# Reading nanobody mutations against a CheW domain protein

The target is a CheW domain protein from Gemmatirosa kalamazoonensis: MLVRVSDDRLALPVRDVLEVLRARDTMPVPGTPPWVRGLLALRGTLVPVADLARRGGIATDVPWLVVVERDGRRAALGVLAIDGVHPVEDGERPPLGHPRDTLPRRASVRLLPREVGTATTAGLPAAADVLDVGALFEELFEGE

The starting nanobody, numbered sequentially rather than by an antibody scheme: EVQLVESGGGLVQAGGSLRLSCVASGITDFSFLMAWYRQPPGNERDWVATIANGVPRYADSVKGRFTVSRDNAKNTLYLQMNSLEPEDTATYYCWDVLRNIWGQGTLVTVSS

Folding the sequences together gives this model.
């Protein structure tokens, strides 16, 4: 799944994505960094909300939440846009990086065309970094 | 399976000091985001202090009197409370915000 968090796009592993939501009210926590939005009530559980655009240095509200799960833990990731699910070339490459990057990236992938003779890559990059969900969760749930 | 246990509460005279401790049980470190809250008798829980990646923030009512700190080697969160006032009487709670885990609380009573 491709998402936009700045002038850059990230790939989220589809296997980690539970659902996509429009941004909605969270329970704020006083004294937190702006990129920690608080807690979201989701089907009888509380899920932390991390605003990836603000963590990447963009001072604007995110319209979308992507709920991810890994190793029995859940978080909602705030993003500026969702570009959908795209096929990628087999094999991962080293991360491309970003000049002001504070987001954990573990690899990059090349995007494949979806159909011959369509503008399937119109407005999309040829490659995107893969968000390291494991490293992000380690920071959120283990404090480093 | 992380549990939080507060200690250090008690009865103290106005103008006195106490230091509260919050210890996580097990091997897991505290999350990035830890907080202290207090619940005065018959009232709702009020925010006291937050510490995010070593950066503290305080409610206006406790600024300059209270200090939150974290000792990673001991896996312990502290709240140093100085110049205590009767209005500081409350049950004090430690909160691991990102895990949404609360301690059981420790009672602080400040007498005039």
């Amino acid at each position: 799944m491709l998402v936009r968090v700045s002038d850059d796009r990230l790939a989220l592993p589809v296997r980690d994505v539970l659902e996509v939501l429009r941004a909605r009210d969270t329970m704020p926590v006083p004294g937190t960094p702006p990129w920690v939005r608080g807690l979201l009530a989701l089907r009888g559980t509380l899920v932390p909300v991390a605003d990836l655009a603000r963590r990447g240095g963009i001072a604007t509200d995110v319209p979308w939440l992507v709920v991810v799960e890994r190793d029995g833990r859940r978080a909602a990731l705030g993003v500026l846009a969702i570009d959908g699910v795209h096929p990628v070339e087999d094999g991962e490459r080293p991360p491309l990086g970003h000049p002001r990057d504070t987001l954990p990236r573990r690899a990059s992938v090349r995007l494949l065309p979806r159909e011959v003779g369509t503008a399937t890559t119109a407005g999309l990059p040829a490659a995107a970094d893969v968000l390291d969900v494991g490293a992000l969760f380690e920071e959120l749930f283990e404090g480093e | 399976e992380v549990q939080l246990v507060e200690s250090g509460g008690g009865l103290v005279q106005a103008g006195g000091s106490l230091r509260l401790s919050c210890v996580a049980s097990g091997i897991t470190d505290f999350s990035f985001l830890m907080a202290w809250y207090r619940q005065p008798p018959g009232n709702e829980r009020d925010w006291v202090a937050t510490i995010a990646n070593g950066v503290p923030r305080y409610a206006d009512s406790v600024k300059g009197r209270f200090t939150v700190s974290r000792d990673n080697a001991k896996n312990t969160l502290y709240l140093q409370m100085n110049s205590l006032e009767p209005e500081d009487t409350a049950t004090y709670y430690c909160w691991d915000v990102l895990r949404n885990i609360w301690g059981q609380g420790t009672l602080v009573t400040v007498s005039s």

All structures and effects on binding here are computed, based on how a prediction judges the interface, and none is measured.

## 1. Binder positions 33 and 98

With threonine in place of both Leu33 and Leu98, the binder's predicted hold on the target loosens sharply. In the starting design, Leu33 in CDR1 rests on target Thr32, and Leu98 in CDR3 on target Leu140. The mutant has no reliable pose. Shortening Leu98 may remove a useful hydrophobic contact, but the two effects cannot be separated. The starting design remains the current lead.

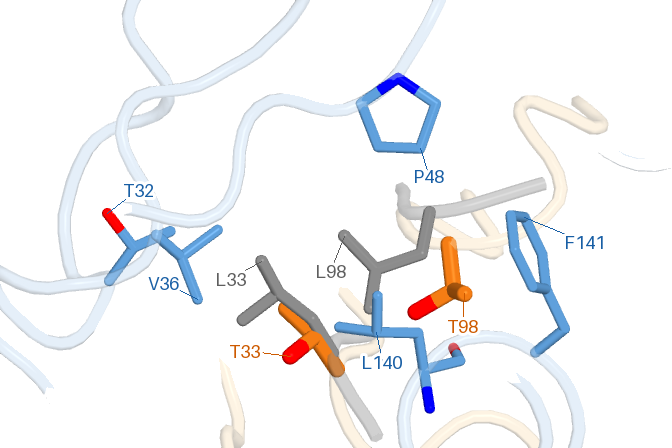
Threonines at 33 and 98, overlaid on the earlier pose near target Thr32 and Leu140, with old side chains gray, new ones orange and target residues blue. The close-ups each come from a single predicted structure, whose polar contacts are dashed; the text counts only contacts that most of the models share.

## 2. Binder positions 50 and 100

Given isoleucine in place of Thr50 and aspartate in place of Asn100, predicted affinity drops steeply. Thr50 in CDR2 hydrogen-bonds to the backbone of target Pro30 and packs against Gly31, while Asn100 in CDR3 touches target Leu46. No convincing complex emerges. Isoleucine lacks threonine's hydroxyl and aspartate could bring charge against a leucine, so either may be responsible. Neither is kept.

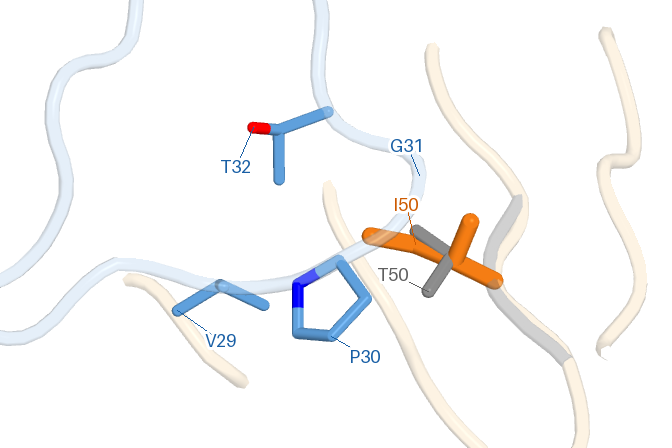
Isoleucine at 50, overlaid on the earlier pose beside target Pro30 and Gly31.

## 3. Binder positions 53 and 55

In the mutant with proline in place of Asn53 and tyrosine in place of Val55, modelled binding is stronger than in the current lead. Neither original CDR2 residue has a steady target contact. Pro53 has none either, but Tyr55 reaches target Thr32 and Pro33. Elsewhere, the binder's Phe32 gains target Val36, its Arg99 stops packing on target Phe141, and its Asp29 comes near the like-charged target Glu144.

Aromatic rings pack well against proline, which makes Tyr55 a plausible source of the gain, though Pro53 could help by stiffening the loop. Both mutations enter the current lead.

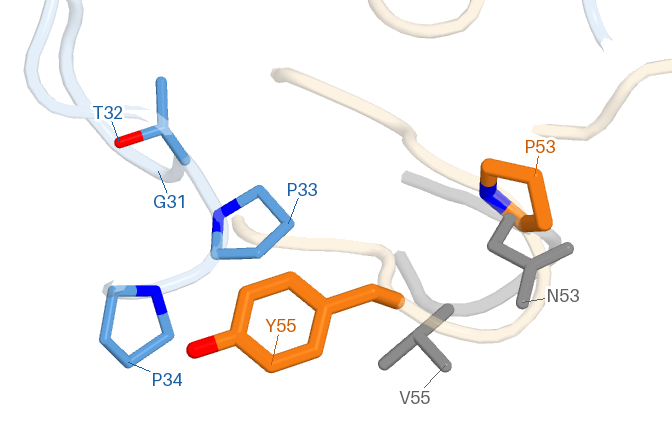
Tyrosine at 55 and proline at 53, with target Gly31 through Pro34.

## 4. Binder positions 50 and 99

With lysine in place of Thr50 and tryptophan in place of Arg99, the computed grip becomes much looser. Arg99 in CDR3 hydrogen-bonds to the backbone of target Phe141 and forms a salt bridge with Glu142, despite lying near the target's positive Arg73. The mutant cannot be placed with confidence. Tryptophan cannot make that salt bridge, and lysine may be too long for the spot beside target Pro30. Both are dropped.

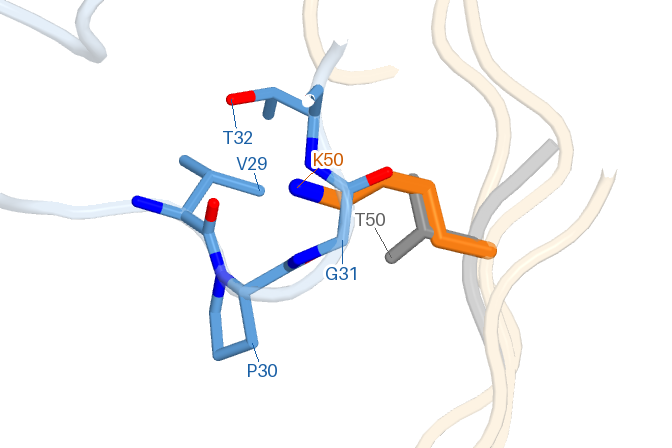
Lysine at 50, overlaid on the earlier pose with target Val29 through Thr32.

## 5. Binder positions 33 and 97

Put tryptophan in place of Leu33 and isoleucine in place of Val97, and affinity is expected to fall. Ile97 touches target Val29, as valine does. Trp33 keeps target Thr32, adds Val36, Leu39 and Pro48, and hydrogen-bonds to the backbone of Leu140.

However, the pose shifts. Although new contacts appear elsewhere, the binder's Ser31 leaves target Phe141 and its Phe32 leaves target Pro33. The large ring seems to win its contacts at its neighbors' expense. The current lead stands.

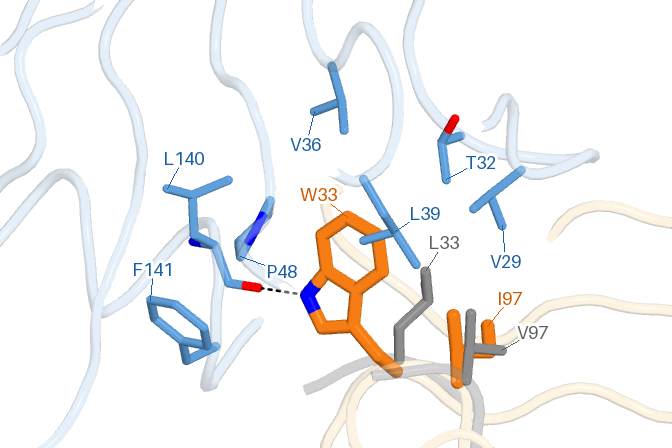
Tryptophan at 33 and isoleucine at 97 near target Val29, Val36 and Leu140, with the old binder overlaid on the new pose.

## 6. Binder positions 54 and 56

For the mutant with serine in place of Gly54 and threonine in place of Pro56, the predicted association is far weaker than the current lead's. Neither original residue touches the target steadily, and the mutant gives no dependable pose, so contacts do not explain this. Glycine and proline have unusual backbone preferences and may shape the CDR2 turn that presents Tyr55. Both originals stay.

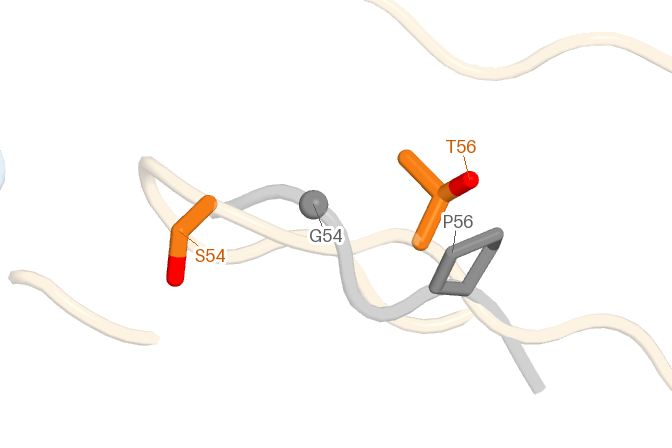
Serine at 54 and threonine at 56, with no target residue close enough to draw.

## 7. Binder positions 32 and 54

With alanine in place of Phe32 and serine in place of Gly54, the modelled hold slackens greatly. Phe32 in CDR1 packs against target Pro33, Trp35, Val36, Glu139 and Leu140, and shares a backbone hydrogen bond with Leu140. Ala32 touches only target Gly143.

Ser54 makes no steady contact, and the neighboring Tyr55 loses target Thr32 and Pro33. Removing the ring from a largely hydrophobic patch looks costly, but the serine may contribute too. The pair is discarded.

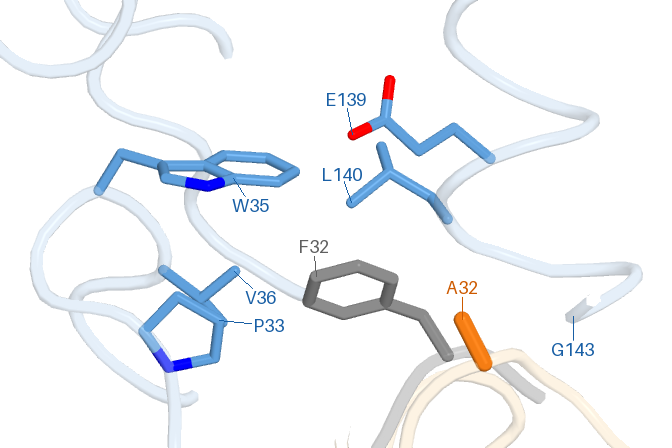
Alanine at 32, with target Trp35, Val36, Leu140 and Gly143.

## 8. Binder positions 33 and 97

Given isoleucine in place of Leu33 and histidine in place of Val97, affinity is predicted to decrease substantially. The original residues pack on target Thr32 and Val29, respectively, and the mutant has no trustworthy pose. A larger, polar histidine may suit Val29 poorly, or isoleucine's branching may fit badly at 33. Neither is carried forward.

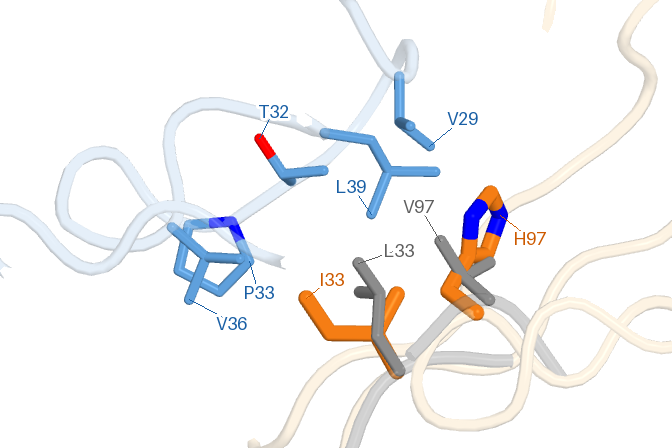
Isoleucine at 33 and histidine at 97, overlaid on the earlier pose near target Val29 and Thr32.

## 9. Binder position 32

In the mutant with serine in place of Phe32, computed binding is much weaker than in the current lead. Ser32 hydrogen-bonds to the backbone of target Leu140 and Phe141 and packs on Phe141, but the ring's contacts with Pro33, Trp35 and Val36 are gone. The binder's Ser31 also loses target Phe141. This single mutation suggests that polar bonds cannot make up for the aromatic packing, and Phe32 stays.

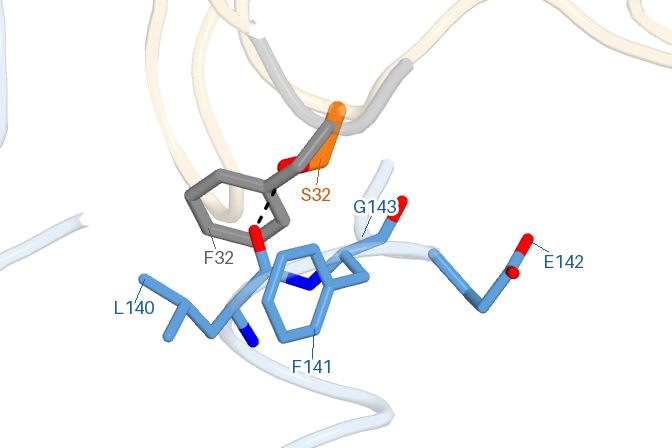
Serine at 32 beside target Leu140 and Phe141, with the old binder overlaid on the new pose.

## 10. Binder position 33

With tryptophan alone in place of Leu33, the predicted hold loosens. Trp33 makes the same contacts as in mutant 5, and the pose again shifts. The binder's Phe32 loses target Pro33 and Trp35, and its Ser31 loses target Phe141. Tryptophan is therefore enough to cause a setback without Ile97, probably by displacing Phe32. A residue can gain contacts while the interface as a whole suffers. The current lead is unchanged.

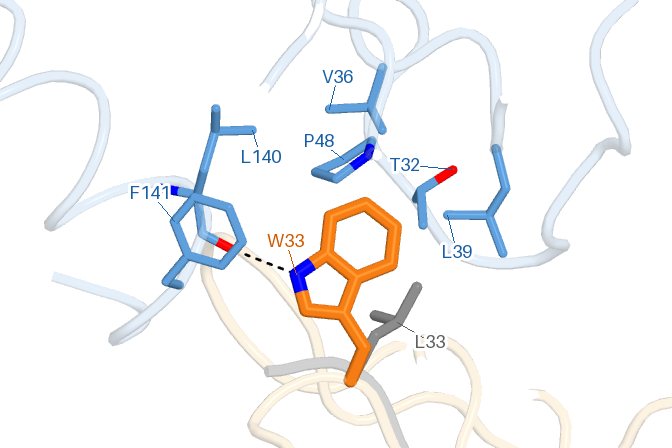
Tryptophan at 33 among target Val36, Leu39, Pro48 and Leu140, with the old binder overlaid on the new pose.

## 11. Binder positions 50 and 98

Put leucine in place of Thr50 and glycine in place of Leu98, and expected affinity plunges. No credible pose results. Leucine's side chain cannot hydrogen-bond to target Pro30, and glycine has no side chain to cover target Leu140 and Phe141 as Leu98 does. Both positions have featured in earlier setbacks, but always alongside another mutation, so the blame remains unassigned. Neither change is kept.

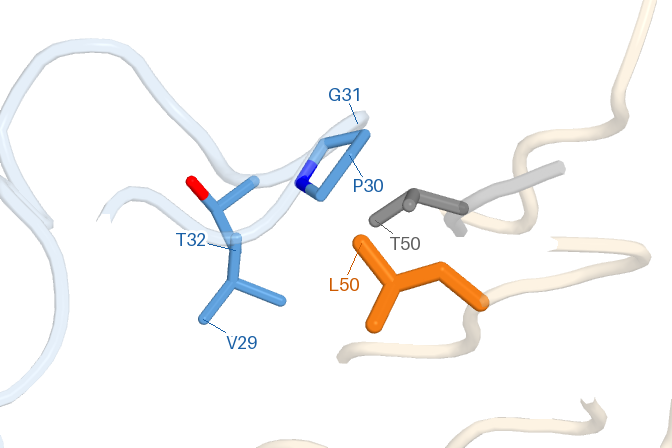
Leucine at 50, with target Val29 through Thr32.

## 12. Binder position 32

The mutant with only alanine in place of Phe32 is predicted to bind far more weakly than the current lead. It yields no reliable complex, so the alanine from mutant 7 is damaging even without Ser54. A methyl group presumably cannot bridge target Trp35, Val36 and Leu140 as the ring does. Phe32 is retained.

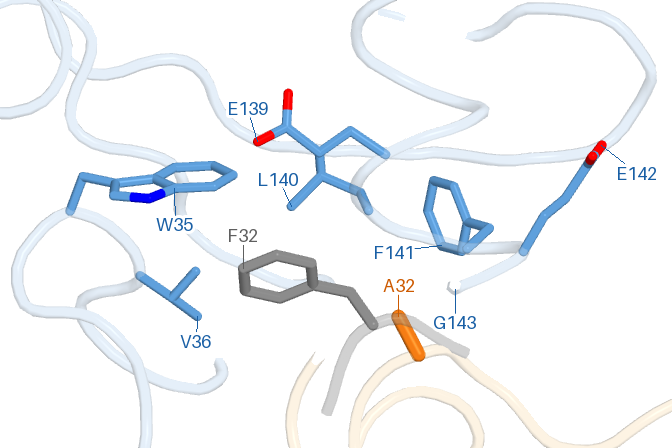
Alanine at 32, with target Trp35, Val36 and Glu139 through Gly143.

## 13. Binder positions 31 and 32

With aspartate in place of Ser31 and tyrosine in place of Phe32, the computed hold weakens drastically. The pose is too uncertain to read. Ser31 normally packs on target Phe141, and aspartate would add negative charge near the target's acidic tail. Tyrosine preserves the ring but must accommodate a hydroxyl in mostly nonpolar surroundings. Either could hurt, and both are dropped.

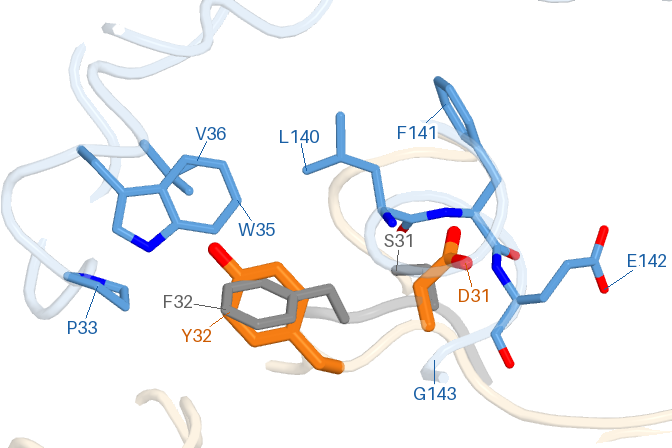
Aspartate at 31 and tyrosine at 32, overlaid on the earlier pose near target Trp35, Phe141 and Glu142.

## 14. Binder position 52

Given leucine in place of Ala52, modelled affinity falls a long way. Ala52 in CDR2 packs against target Pro33, and the mutant finds no convincing pose. Since leucine is also nonpolar, the likely problem is size: there may be room for little more than a methyl group. Alanine stays.

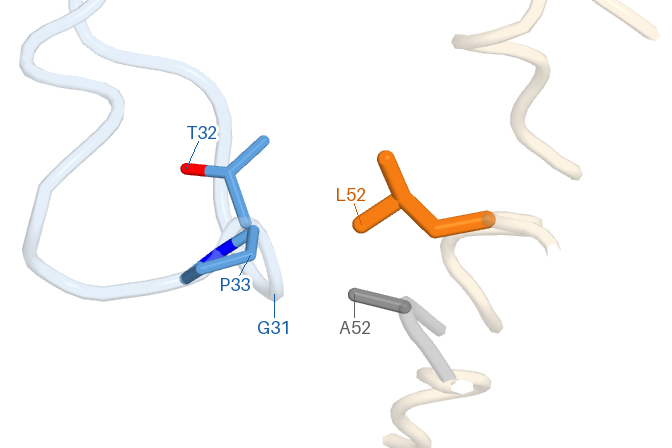
Leucine at 52, with target Gly31, Thr32 and Pro33.

## 15. Binder positions 30 and 32

In the mutant with leucine in place of Phe30 and serine in place of Phe32, predicted binding is far below the current lead's. Phe30 in CDR1 only grazes target Glu142 and Gly143, and Leu30 has no steady contact. Ser32 again bonds to the backbone of target Leu140 and Phe141 while giving up Trp35 and Val36. The binder's Arg99 also loses its hydrogen bond to target Phe141. Serine alone is already costly, so this says little about Leu30. Neither is adopted.

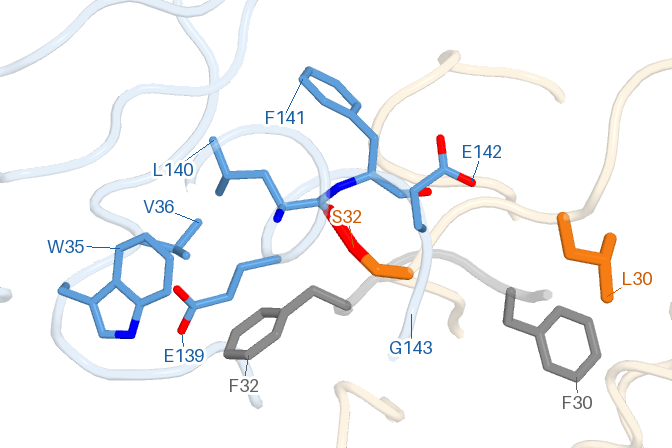
Serine at 32 and leucine at 30, with target Trp35, Val36 and Glu139 through Gly143.

## 16. Binder position 99

With lysine in place of Arg99, the predicted hold tightens. Lys99 keeps the hydrogen bond to the backbone of target Phe141 and still lies near Arg73. It gives up the salt bridge to Glu142 but packs on Phe141, while the binder's Trp95 gains target Met27. The slimmer side chain may settle better here, with improved packing outweighing the lost charge pair. Lys99 joins the current lead.

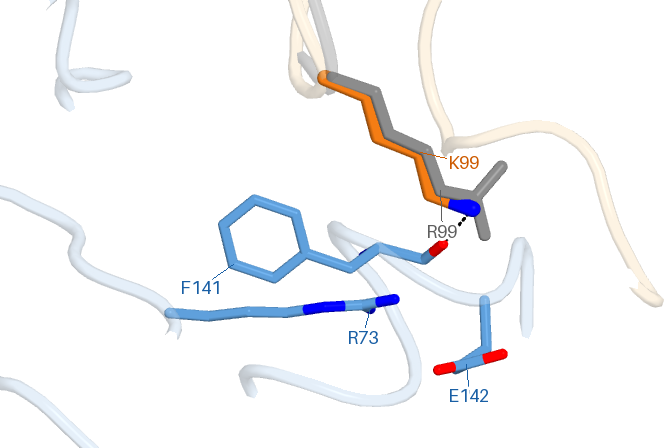
Lysine at 99, with target Arg73, Phe141 and Glu142.

## 17. Binder positions 29 and 33

Put arginine in place of Asp29 and threonine in place of Leu33, and affinity is expected to rise. Asp29 in CDR1 sits near the like-charged target Glu142. Arg29 packs on that residue and forms a salt bridge with Glu144, plausibly turning repulsion into attraction.

Thr33 only brushes target Thr32 and Val36, while the binder's Thr50 gains target Thr32 and its Leu98 gains target Val36. The smaller residue may let its neighbors close in, though neither mutation is tested alone. Thr33 is evidently tolerated here, which casts suspicion on Thr98 in mutant 1. Both mutations enter the current lead.

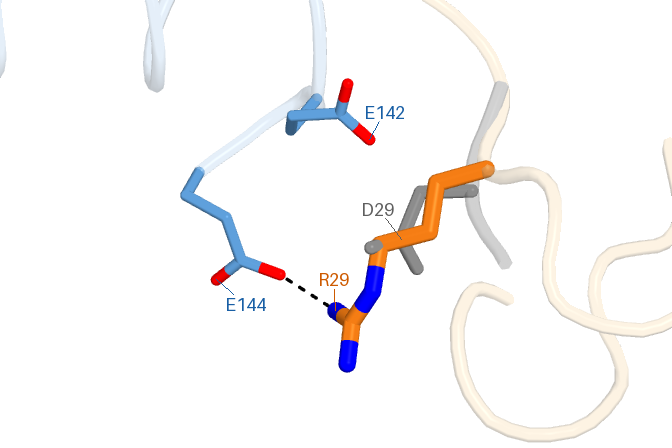
Arginine at 29, with target Glu142 and Glu144.

## 18. Binder position 52

In the mutant with glutamine in place of Ala52, modelled binding is much weaker than in the current lead. No dependable pose remains to replace alanine's contact with target Pro33. Polar glutamine and nonpolar leucine both fare badly on their own, pointing to limited space as the common cause. Ala52 is kept.

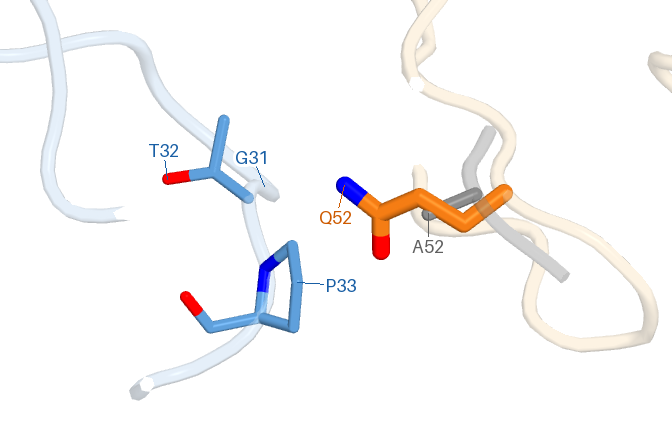
Glutamine at 52, with target Gly31, Thr32 and Pro33.

## What the predictions favor

The best design overall is mutant 17, carrying Arg29, Thr33, Pro53, Tyr55 and Lys99. It has a confidently modelled interface and is predicted to bind far better than the starting design.

Its sequence is: EVQLVESGGGLVQAGGSLRLSCVASGITRFSFTMAWYRQPPGNERDWVATIAPGYPRYADSVKGRFTVSRDNAKNTLYLQMNSLEPEDTATYYCWDVLKNIWGQGTLVTVSS

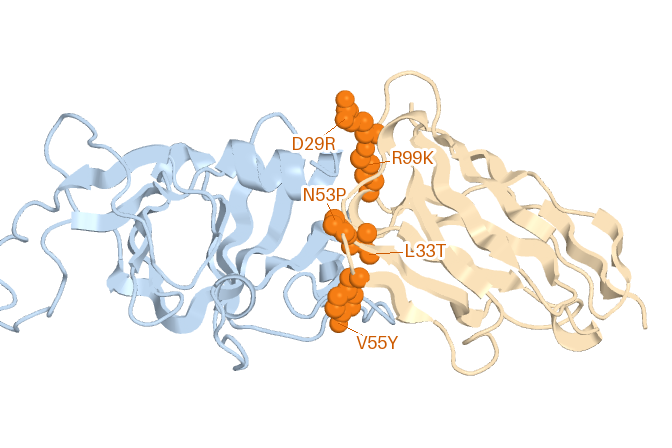
The final complex, with the target pale blue, the binder pale orange and side chains that differ from the start as orange spheres.

The predictions most clearly favor phenylalanine at binder position 32, against target Trp35, Val36 and Leu140, and a small alanine at 52, against target Pro33. The rest of the target's Pro30 to Pro34 loop is covered by the binder's Trp47, Thr50, Tyr55 and Arg57, with threonine supplying a hydrogen bond and tyrosine a broad ring.

In CDR3, the favored design keeps hydrophobic residues: Trp95 against target Met27, Val29 and Leu39, Val97 against target Val29, and Leu98 against target Val36, Pro48 and Leu140. Toward the target's acidic tail, it presents arginine at 29 to Glu144 and lysine at 99 to Phe141.

The predictions argue against shrinking binder position 32, enlarging 52, or putting tryptophan at 33. Replacing Thr50 or Leu98, or disturbing Gly54 and Pro56, also looks risky, although that evidence comes only from paired mutations.